# Designing a minibinder for a heavy-metal-associated domain

The target is a heavy-metal-associated domain-containing protein from Actinomycetes.

Target sequence: MRTLTFSVDGMRCRRCVRRATALVRDVDGVQAVTADAKSGLLTVLGTMTSSDIVASLRDTTFTAHLVAEEDRTES

Starting binder sequence: DEEEEEEGLSAEEKEALIMAAIQFRRNSRYLRMSRREKRRLLRRIIRLLRRIERNGGELWLGENRYVSMSRRAVRRNIRMARRLIRLLQ

Folding the sequences together gives this model.
């Protein structure tokens, strides 16, 4: 189980947050997605990889950049 | 959300509870809490998860903060939290 935090370009309004989180939530291994429209940060909890999340937003207006990873107990 | 949005928690605190619930068994802060504090926390988590469930797996926790979980993940975490409350009896 890991927690990944991304800075997501293009995710600064409530509608954008809903669109981006829906795409990310459907990635295999994702248990929860949280996002903050003010900061543009999106946090994912699950067994997925950062590559899985970046790929889920490919061909959209969103671009994800990994800024933090926490996986001390479950990797 | 600060005016008793489900237990009087800020959006940031609600987000932390959801994330802690999913990772719950290994969280060092949780392990240091008393049995009563643990039960109280778990009940707050269940209420928040039920609200997420009622909204189809997603919920605005405040003006800018949003959570999304699959229905399966929500149900699993509710069951786990209830199980933990029983063990803390």

All structures here are computer models of the target and binder together, and every binding outcome is a prediction rather than a measurement.

## 1. N77H

Q: What does N77H, in the binder's fifth helix, do to the starting design?

A: The modelled interface improves. Asn77 only grazes target Gln31, whereas His77 forms a hydrogen bond with it, probably helped by its slightly longer reach. Binder Ile22 also gains packing against target Ala32. This variant becomes the current lead.

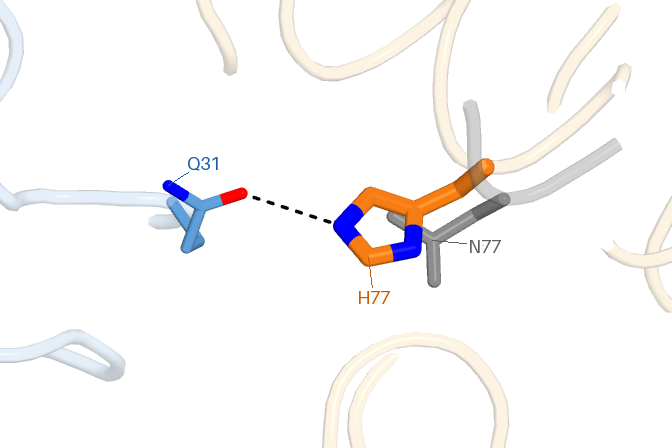
N77H beside target Gln31, with the old side chain gray, the new one orange and target residues blue. Each close-up shows one of several predicted models, with close polar atoms joined by dashes; a bond that most other predictions lack is treated as absent in the text.

## 2. I22M and R65Q

Q: How does the binder respond to I22M in its second helix and R65Q in its second strand?

A: The modelled interaction gets weaker, so neither is kept. Ile22 rests against target Met1, Gln31, Ala32 and Leu45, but Met22 retains only Leu45. Neutral Gln65 still touches target Asp36 but cannot make the salt bridge that Arg65 does. Either loss could be responsible.

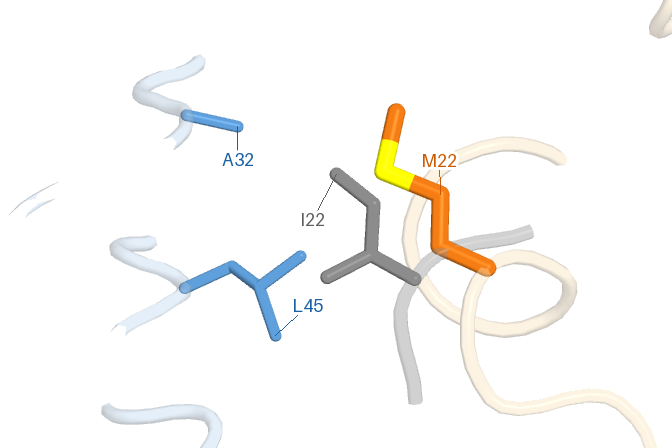
I22M near target Ala32 and Leu45, with the old binder overlaid on the new pose.

## 3. R25H

Q: What follows from R25H in a binder loop?

A: The modelled interaction stays about the same, and the current lead stands. Binder Arg25 merely brushes target Glu74 and Ser75, and His25 has no lasting contact, so there seems little to lose. The hydrogen bond from binder Gln23 to target Thr3 also disappears, at no evident cost.

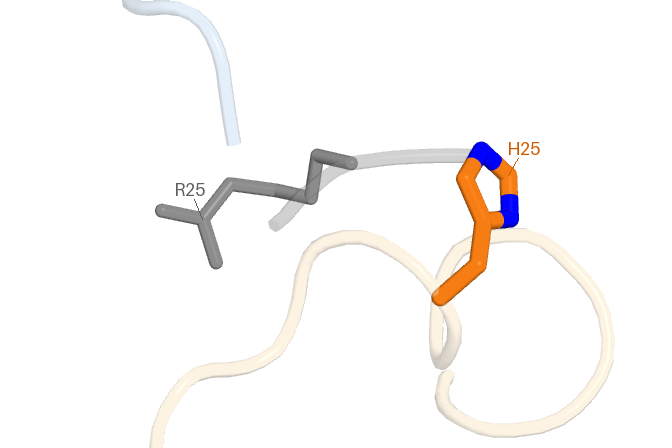
R25H with the old binder overlaid on the new pose and no target residue near enough to show.

## 4. M19H and Y66P

Q: What happens with M19H in the second helix and Y66P in the second strand?

A: The modelled interface deteriorates, and the pair is dropped. The ring of Tyr66 lies against Val17, Arg18 and Thr21 on a target helix. Pro66 keeps Val17 and the backbone link to target Ala35, but loses the other two, and proline generally suits strands poorly. His19 only skims target Thr43 and Leu45, where Met19 packs against Leu45. This variant alone cannot separate the two effects.

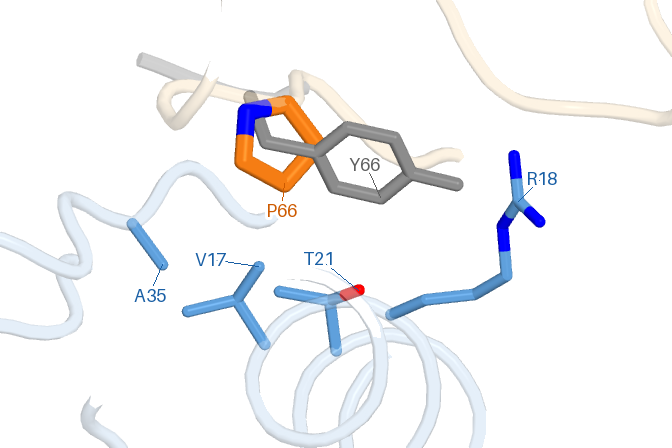
Y66P with target Val17, Arg18, Thr21 and Ala35.

## 5. I18R

Q: How does I18R, in the second helix, compare with the current lead?

A: It makes the modelled interaction weaker and is not retained. Ile18 hardly meets target Ala32, and the new arginine hardly meets target Thr34. The binder shifts, however, and its Glu15 loses contact with Thr34. A long, charged side chain may disturb how this helix sits.

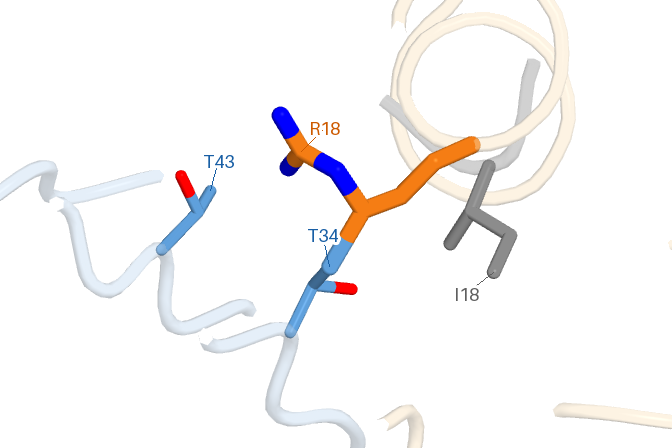
I18R near target Thr34 and Thr43, with the old binder overlaid on the new pose.

## 6. S68G

Q: What is the effect of S68G in the second strand?

A: The modelled interface deteriorates, so Ser68 stays. Both residues pair with the backbone of target Val33, but glycine lacks the hydroxyl that hydrogen-bonds to target Arg25. That arginine bonds to the backbone of binder Gly56 and Gly57 instead, which apparently does not compensate.

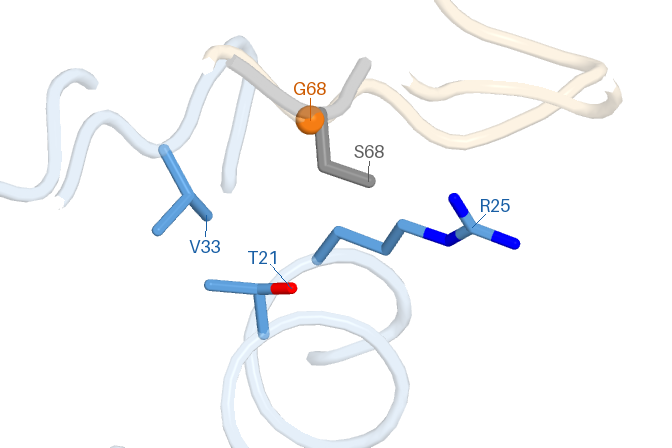
S68G with target Thr21, Arg25 and Val33.

## 7. S68F

Q: And what about S68F at the same position?

A: The modelled interaction again gets weaker, and the current lead is unchanged. Phe68 packs against target Arg25 and Val33, and binder Glu58 gains a salt bridge to that arginine. However, the serine's hydrogen bond is gone, and binder Tyr66 loses target Arg18. Together with glycine, this suggests that position 68 favors a small hydroxyl side chain.

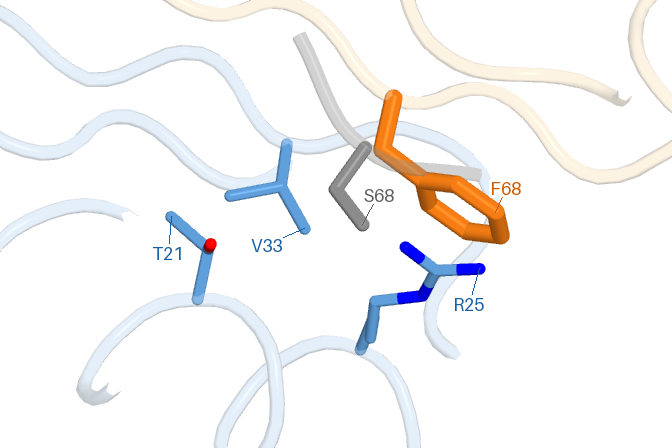
S68F with target Thr21, Arg25 and Val33.

## 8. E58Y and M69S

Q: What comes of E58Y in the first strand with M69S in the loop after the second?

A: The modelled interaction gets much weaker, and both are discarded. Glu58 scarcely reaches target Arg18, while Tyr58 packs against it and Val17. Ser69 keeps the methionine's contact with target Ala32 and adds a hydrogen bond to the Gln31 backbone. Meanwhile binder Trp60 loses target Val17, and binder Glu63 loses its backbone bond to target Arg14. The new ring may displace useful neighbours, though neither replacement is tested alone.

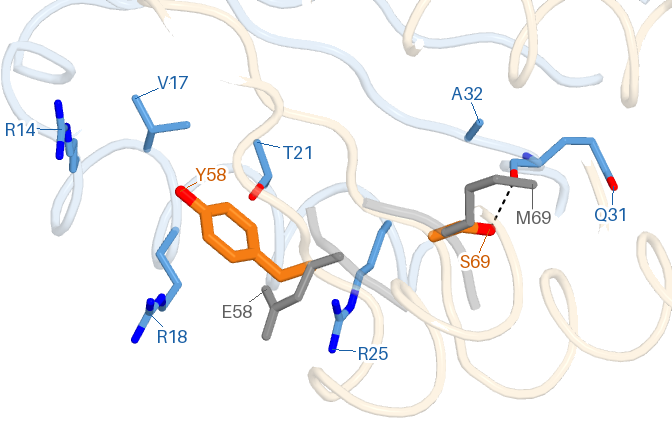
E58Y and M69S with target Arg14, Val17, Arg18, Thr21, Arg25, Gln31 and Ala32.

## 9. M19H and Y66F

Q: How does the binder fare when M19H is paired with Y66F?

A: The modelled interface improves, making this variant the current lead. His19 packs against target Leu45 as methionine does. Phe66 preserves the tyrosine's contacts with target Val17, Arg18, Thr21 and Ala35, so the hydroxyl looks dispensable. Binder Glu58 gains a salt bridge to target Arg25, which may help, but neither replacement can be credited alone. Since M19H is shared with variant 4, proline is the likelier problem there.

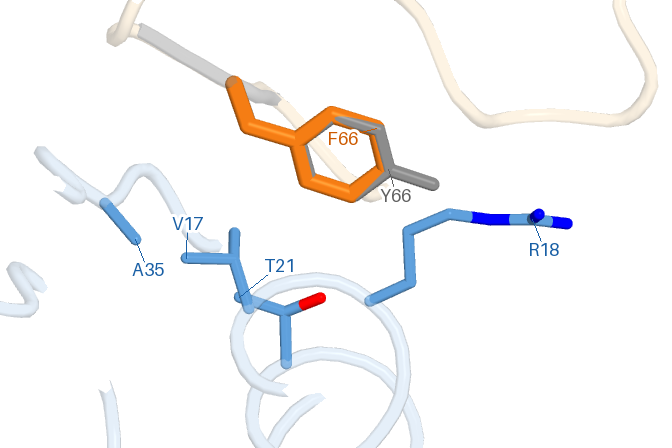
Y66F with target Val17, Arg18, Thr21 and Ala35.

## 10. I22V and K38Q

Q: What do I22V in the second helix and K38Q in the fourth do together?

A: The modelled interaction gets stronger, and both pass into the current lead. Val22 gives up target Ala32 but keeps Met1, Gln31 and Leu45, while binder Arg26 gains packing on Met1. Binder position 38 has no persistent target contact as either lysine or glutamine. A compact, branched side chain may fit position 22 better than the methionine of variant 2, although K38Q could contribute indirectly.

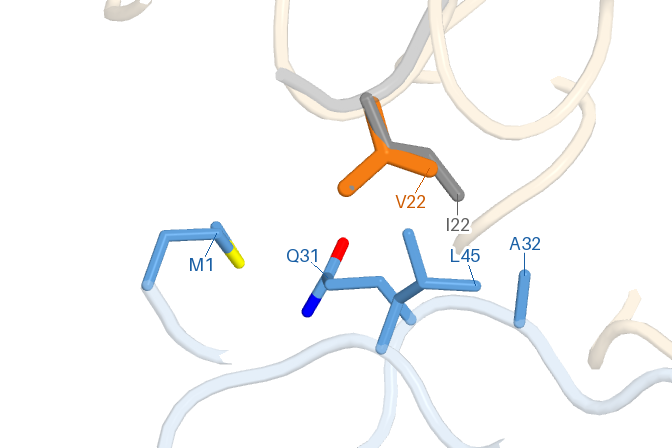
I22V with target Met1, Gln31, Ala32 and Leu45.

## 11. N64D

Q: What does N64D do in the loop before the second strand?

A: The modelled interface is essentially unchanged, so Asn64 remains. Both residues make a backbone hydrogen bond with target Ala37 and rest against target Lys38. Aspartate could in principle attract that lysine, but no salt bridge appears.

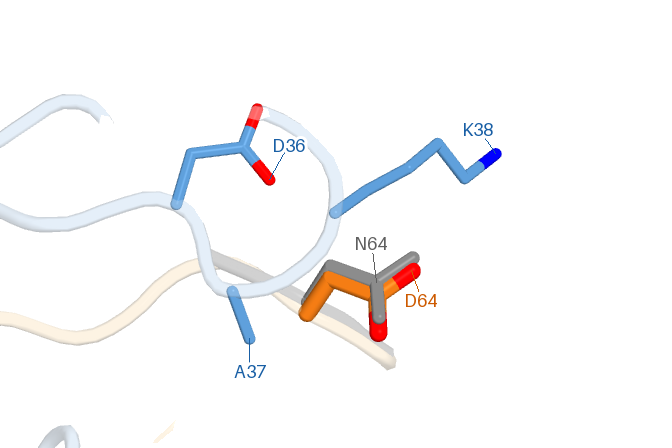
N64D with target Asp36, Ala37 and Lys38.

## 12. V67Y

Q: What is the result of V67Y in the second strand?

A: The modelled interface deteriorates sharply, and Val67 is kept. Tyr67 touches target Thr34 just as valine does, but the binder's second helix loses several contacts: Glu15's hydrogen bond to Thr34, His19's packing on target Leu45 and Val22's on target Met1. The bulky ring plausibly pushes that helix out of place.

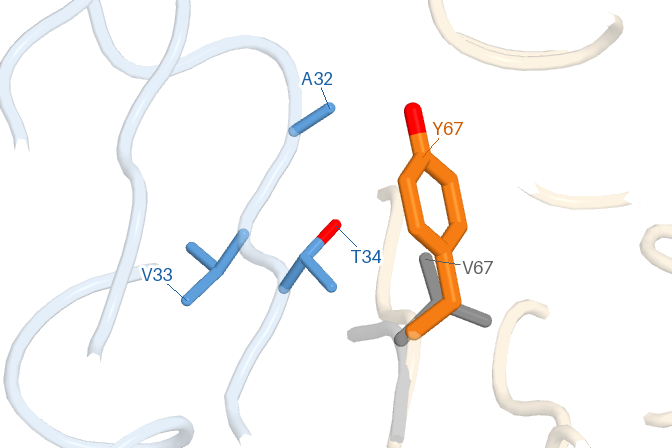
V67Y with target Ala32, Val33 and Thr34.

## 13. E15V and N64D

Q: What happens when E15V, in the second helix, accompanies N64D?

A: The modelled interaction holds roughly level, and neither is adopted. Glu15 packs against and hydrogen-bonds to target Thr34, which Val15 only grazes. Asp64 again matches the asparagine's contacts. The Glu15 bond therefore seems dispensable, though new packing by binder Trp60 on target Ala37 and binder Ser68 on target Thr21 may offset its loss.

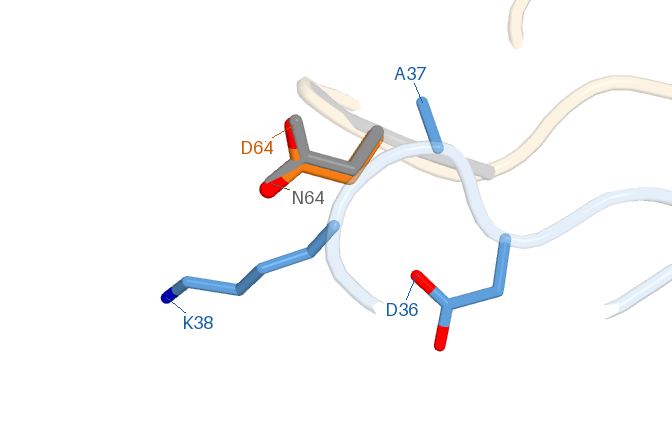
N64D with target Asp36, Ala37 and Lys38.

## 14. S70T

Q: How does S70T, in the loop after the second strand, affect the design?

A: The modelled interaction becomes far weaker, leaving the current lead in place. Ser70 lies against target Arg25. Thr70 instead packs on target Gln31 and bonds to its backbone, while binder Glu15 and His19 lose target Thr34 and Leu45. One extra methyl group appears enough to reseat the loop and disturb the helix.

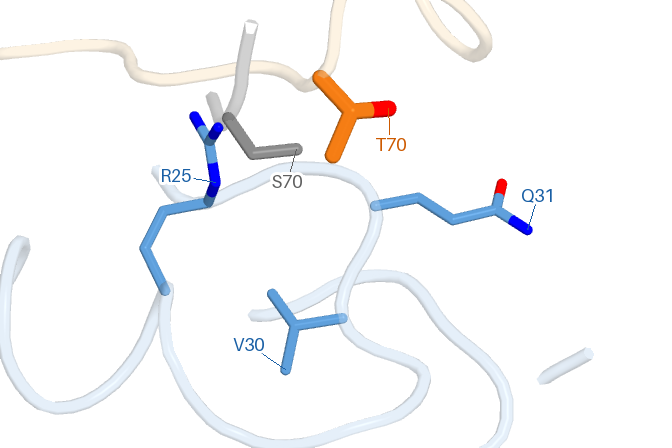
S70T with target Arg25, Val30 and Gln31.

## 15. Q23N

Q: What does Q23N do in the second helix?

A: There is no real change in the modelled interaction, and Gln23 stays. The shorter asparagine loses the hydrogen bond to target Thr3 and only brushes target Met1. As in variant 3, that bond seems to contribute little.

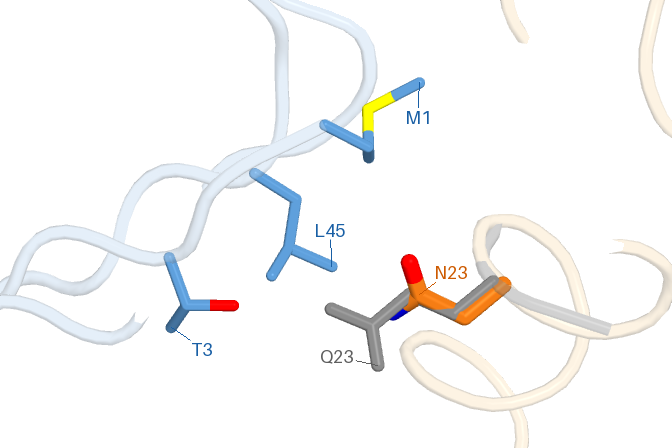
Q23N with target Met1, Thr3 and Leu45.

## 16. Q23N and S70T

Q: What happens when Q23N and S70T are combined?

A: The modelled interface deteriorates greatly, and the pair is set aside. Asn23 trades target Thr3 for faint contact with target Glu70 and Arg72. Thr70 again leaves target Arg25 for Gln31, and binder Glu58 loses its salt bridge to that arginine. The two single variants point to S70T as the main cause.

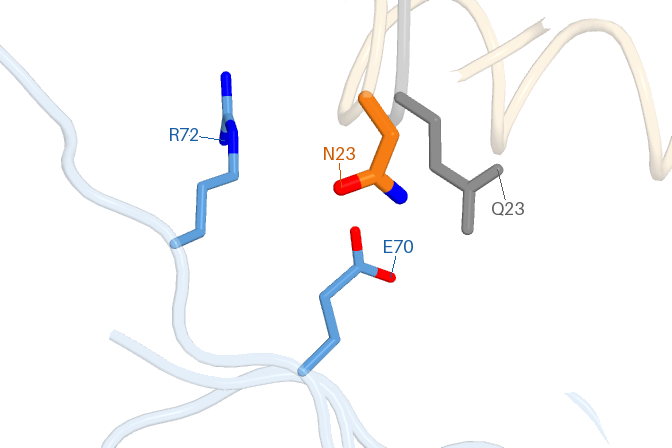
Q23N near target Glu70 and Arg72, with the old binder overlaid on the new pose.

## 17. S70D and R76F

Q: How does S70D perform alongside R76F in the fifth helix?

A: The modelled interaction gets weaker, so neither is carried forward. Asp70 forms a salt bridge with target Arg25, but binder Glu58 loses its own. Like threonine, Asp70 bonds to the backbone of target Gln31. Phe76 loses the hydrogen bond from Arg76 to Gln31 and finds no steady partner. The cost could lie in either replacement.

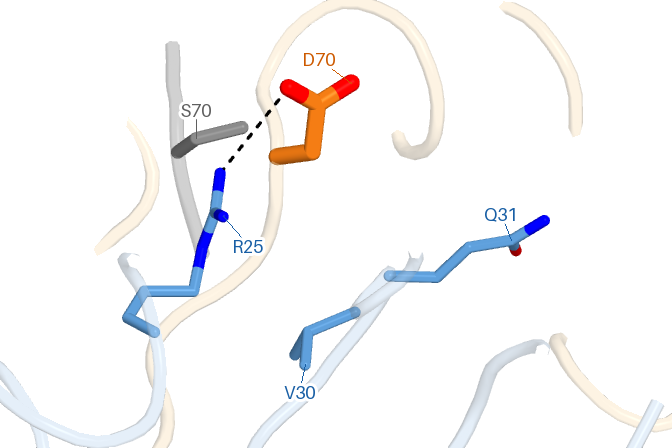
S70D with target Arg25, Val30 and Gln31.

## 18. R26A

Q: What is the consequence of R26A, just after the second helix?

A: The modelled interface deteriorates, and Arg26 is retained. Its long side chain packs against target Met1, whereas alanine only skims target Arg72. The lost packing is the likely reason, since arginine offers a hydrocarbon stretch as well as a charge.

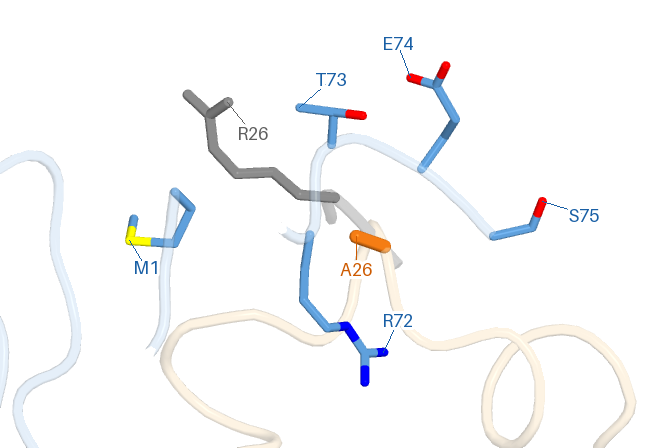
R26A with target Met1 and Arg72 through Ser75.

## 19. G62R

Q: What does G62R do in the loop between the binder's strands?

A: The modelled interaction gets much weaker, and the current lead stands. Both residues make only glancing contact with target Arg14, so direct contacts explain little. Elsewhere, binder Glu58 and Ser70 lose target Arg25, and binder Arg26 loses target Met1. The turn may need glycine's flexibility, or added positive charge may be unwelcome near Arg14.

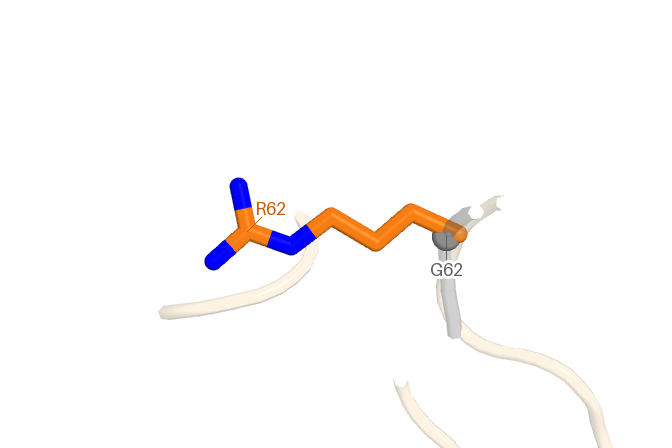
G62R, with no target residue near enough to show.

## What this target wants from a binder

The best design overall is variant 10, which carries M19H, I22V, K38Q, Y66F and N77H. Its modelled interaction is much stronger than the starting design's, and its interface is predicted with confidence.

Final binder sequence: DEEEEEEGLSAEEKEALIHAAVQFRRNSRYLRMSRREQRRLLRRIIRLLRRIERNGGELWLGENRFVSMSRRAVRRHIRMARRLIRLLQ

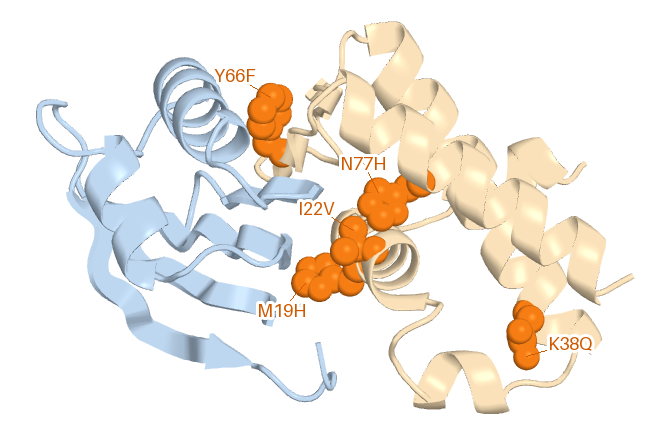
The final complex, with the target pale blue, the binder pale orange and side chains that differ from the start as orange spheres.

The predictions favor a binder that pairs its backbone with the edge of the target's sheet, with binder positions 64, 66 and 68 bonded to target Ala37, Ala35 and Val33. Along this strand they favor an aromatic ring at 66 against the target helix, a compact valine at 67 against target Thr34, and serine at 68 for target Arg25. Binder Ser70 and Glu58 also meet that arginine. Binder Trp60 covers target Arg14 and Val17, and binder Arg65 pairs with target Asp36, although neither is tested alone.

Around target Met1, Gln31 and Leu45, the favored design has a branched hydrophobic residue at binder position 22, a long side chain at 26, and hydrogen-bonding residues at 76 and 77. Binder positions 15, 23, 25 and 64 appear more tolerant.

The predictions argue against proline at binder position 66, bulky rings at 67 and 68, glycine at 68, threonine at 70, and arginine at 18 or 62. They favor close-fitting replacements that preserve neighbouring contacts, since several variants gain a contact and still weaken the modelled interaction.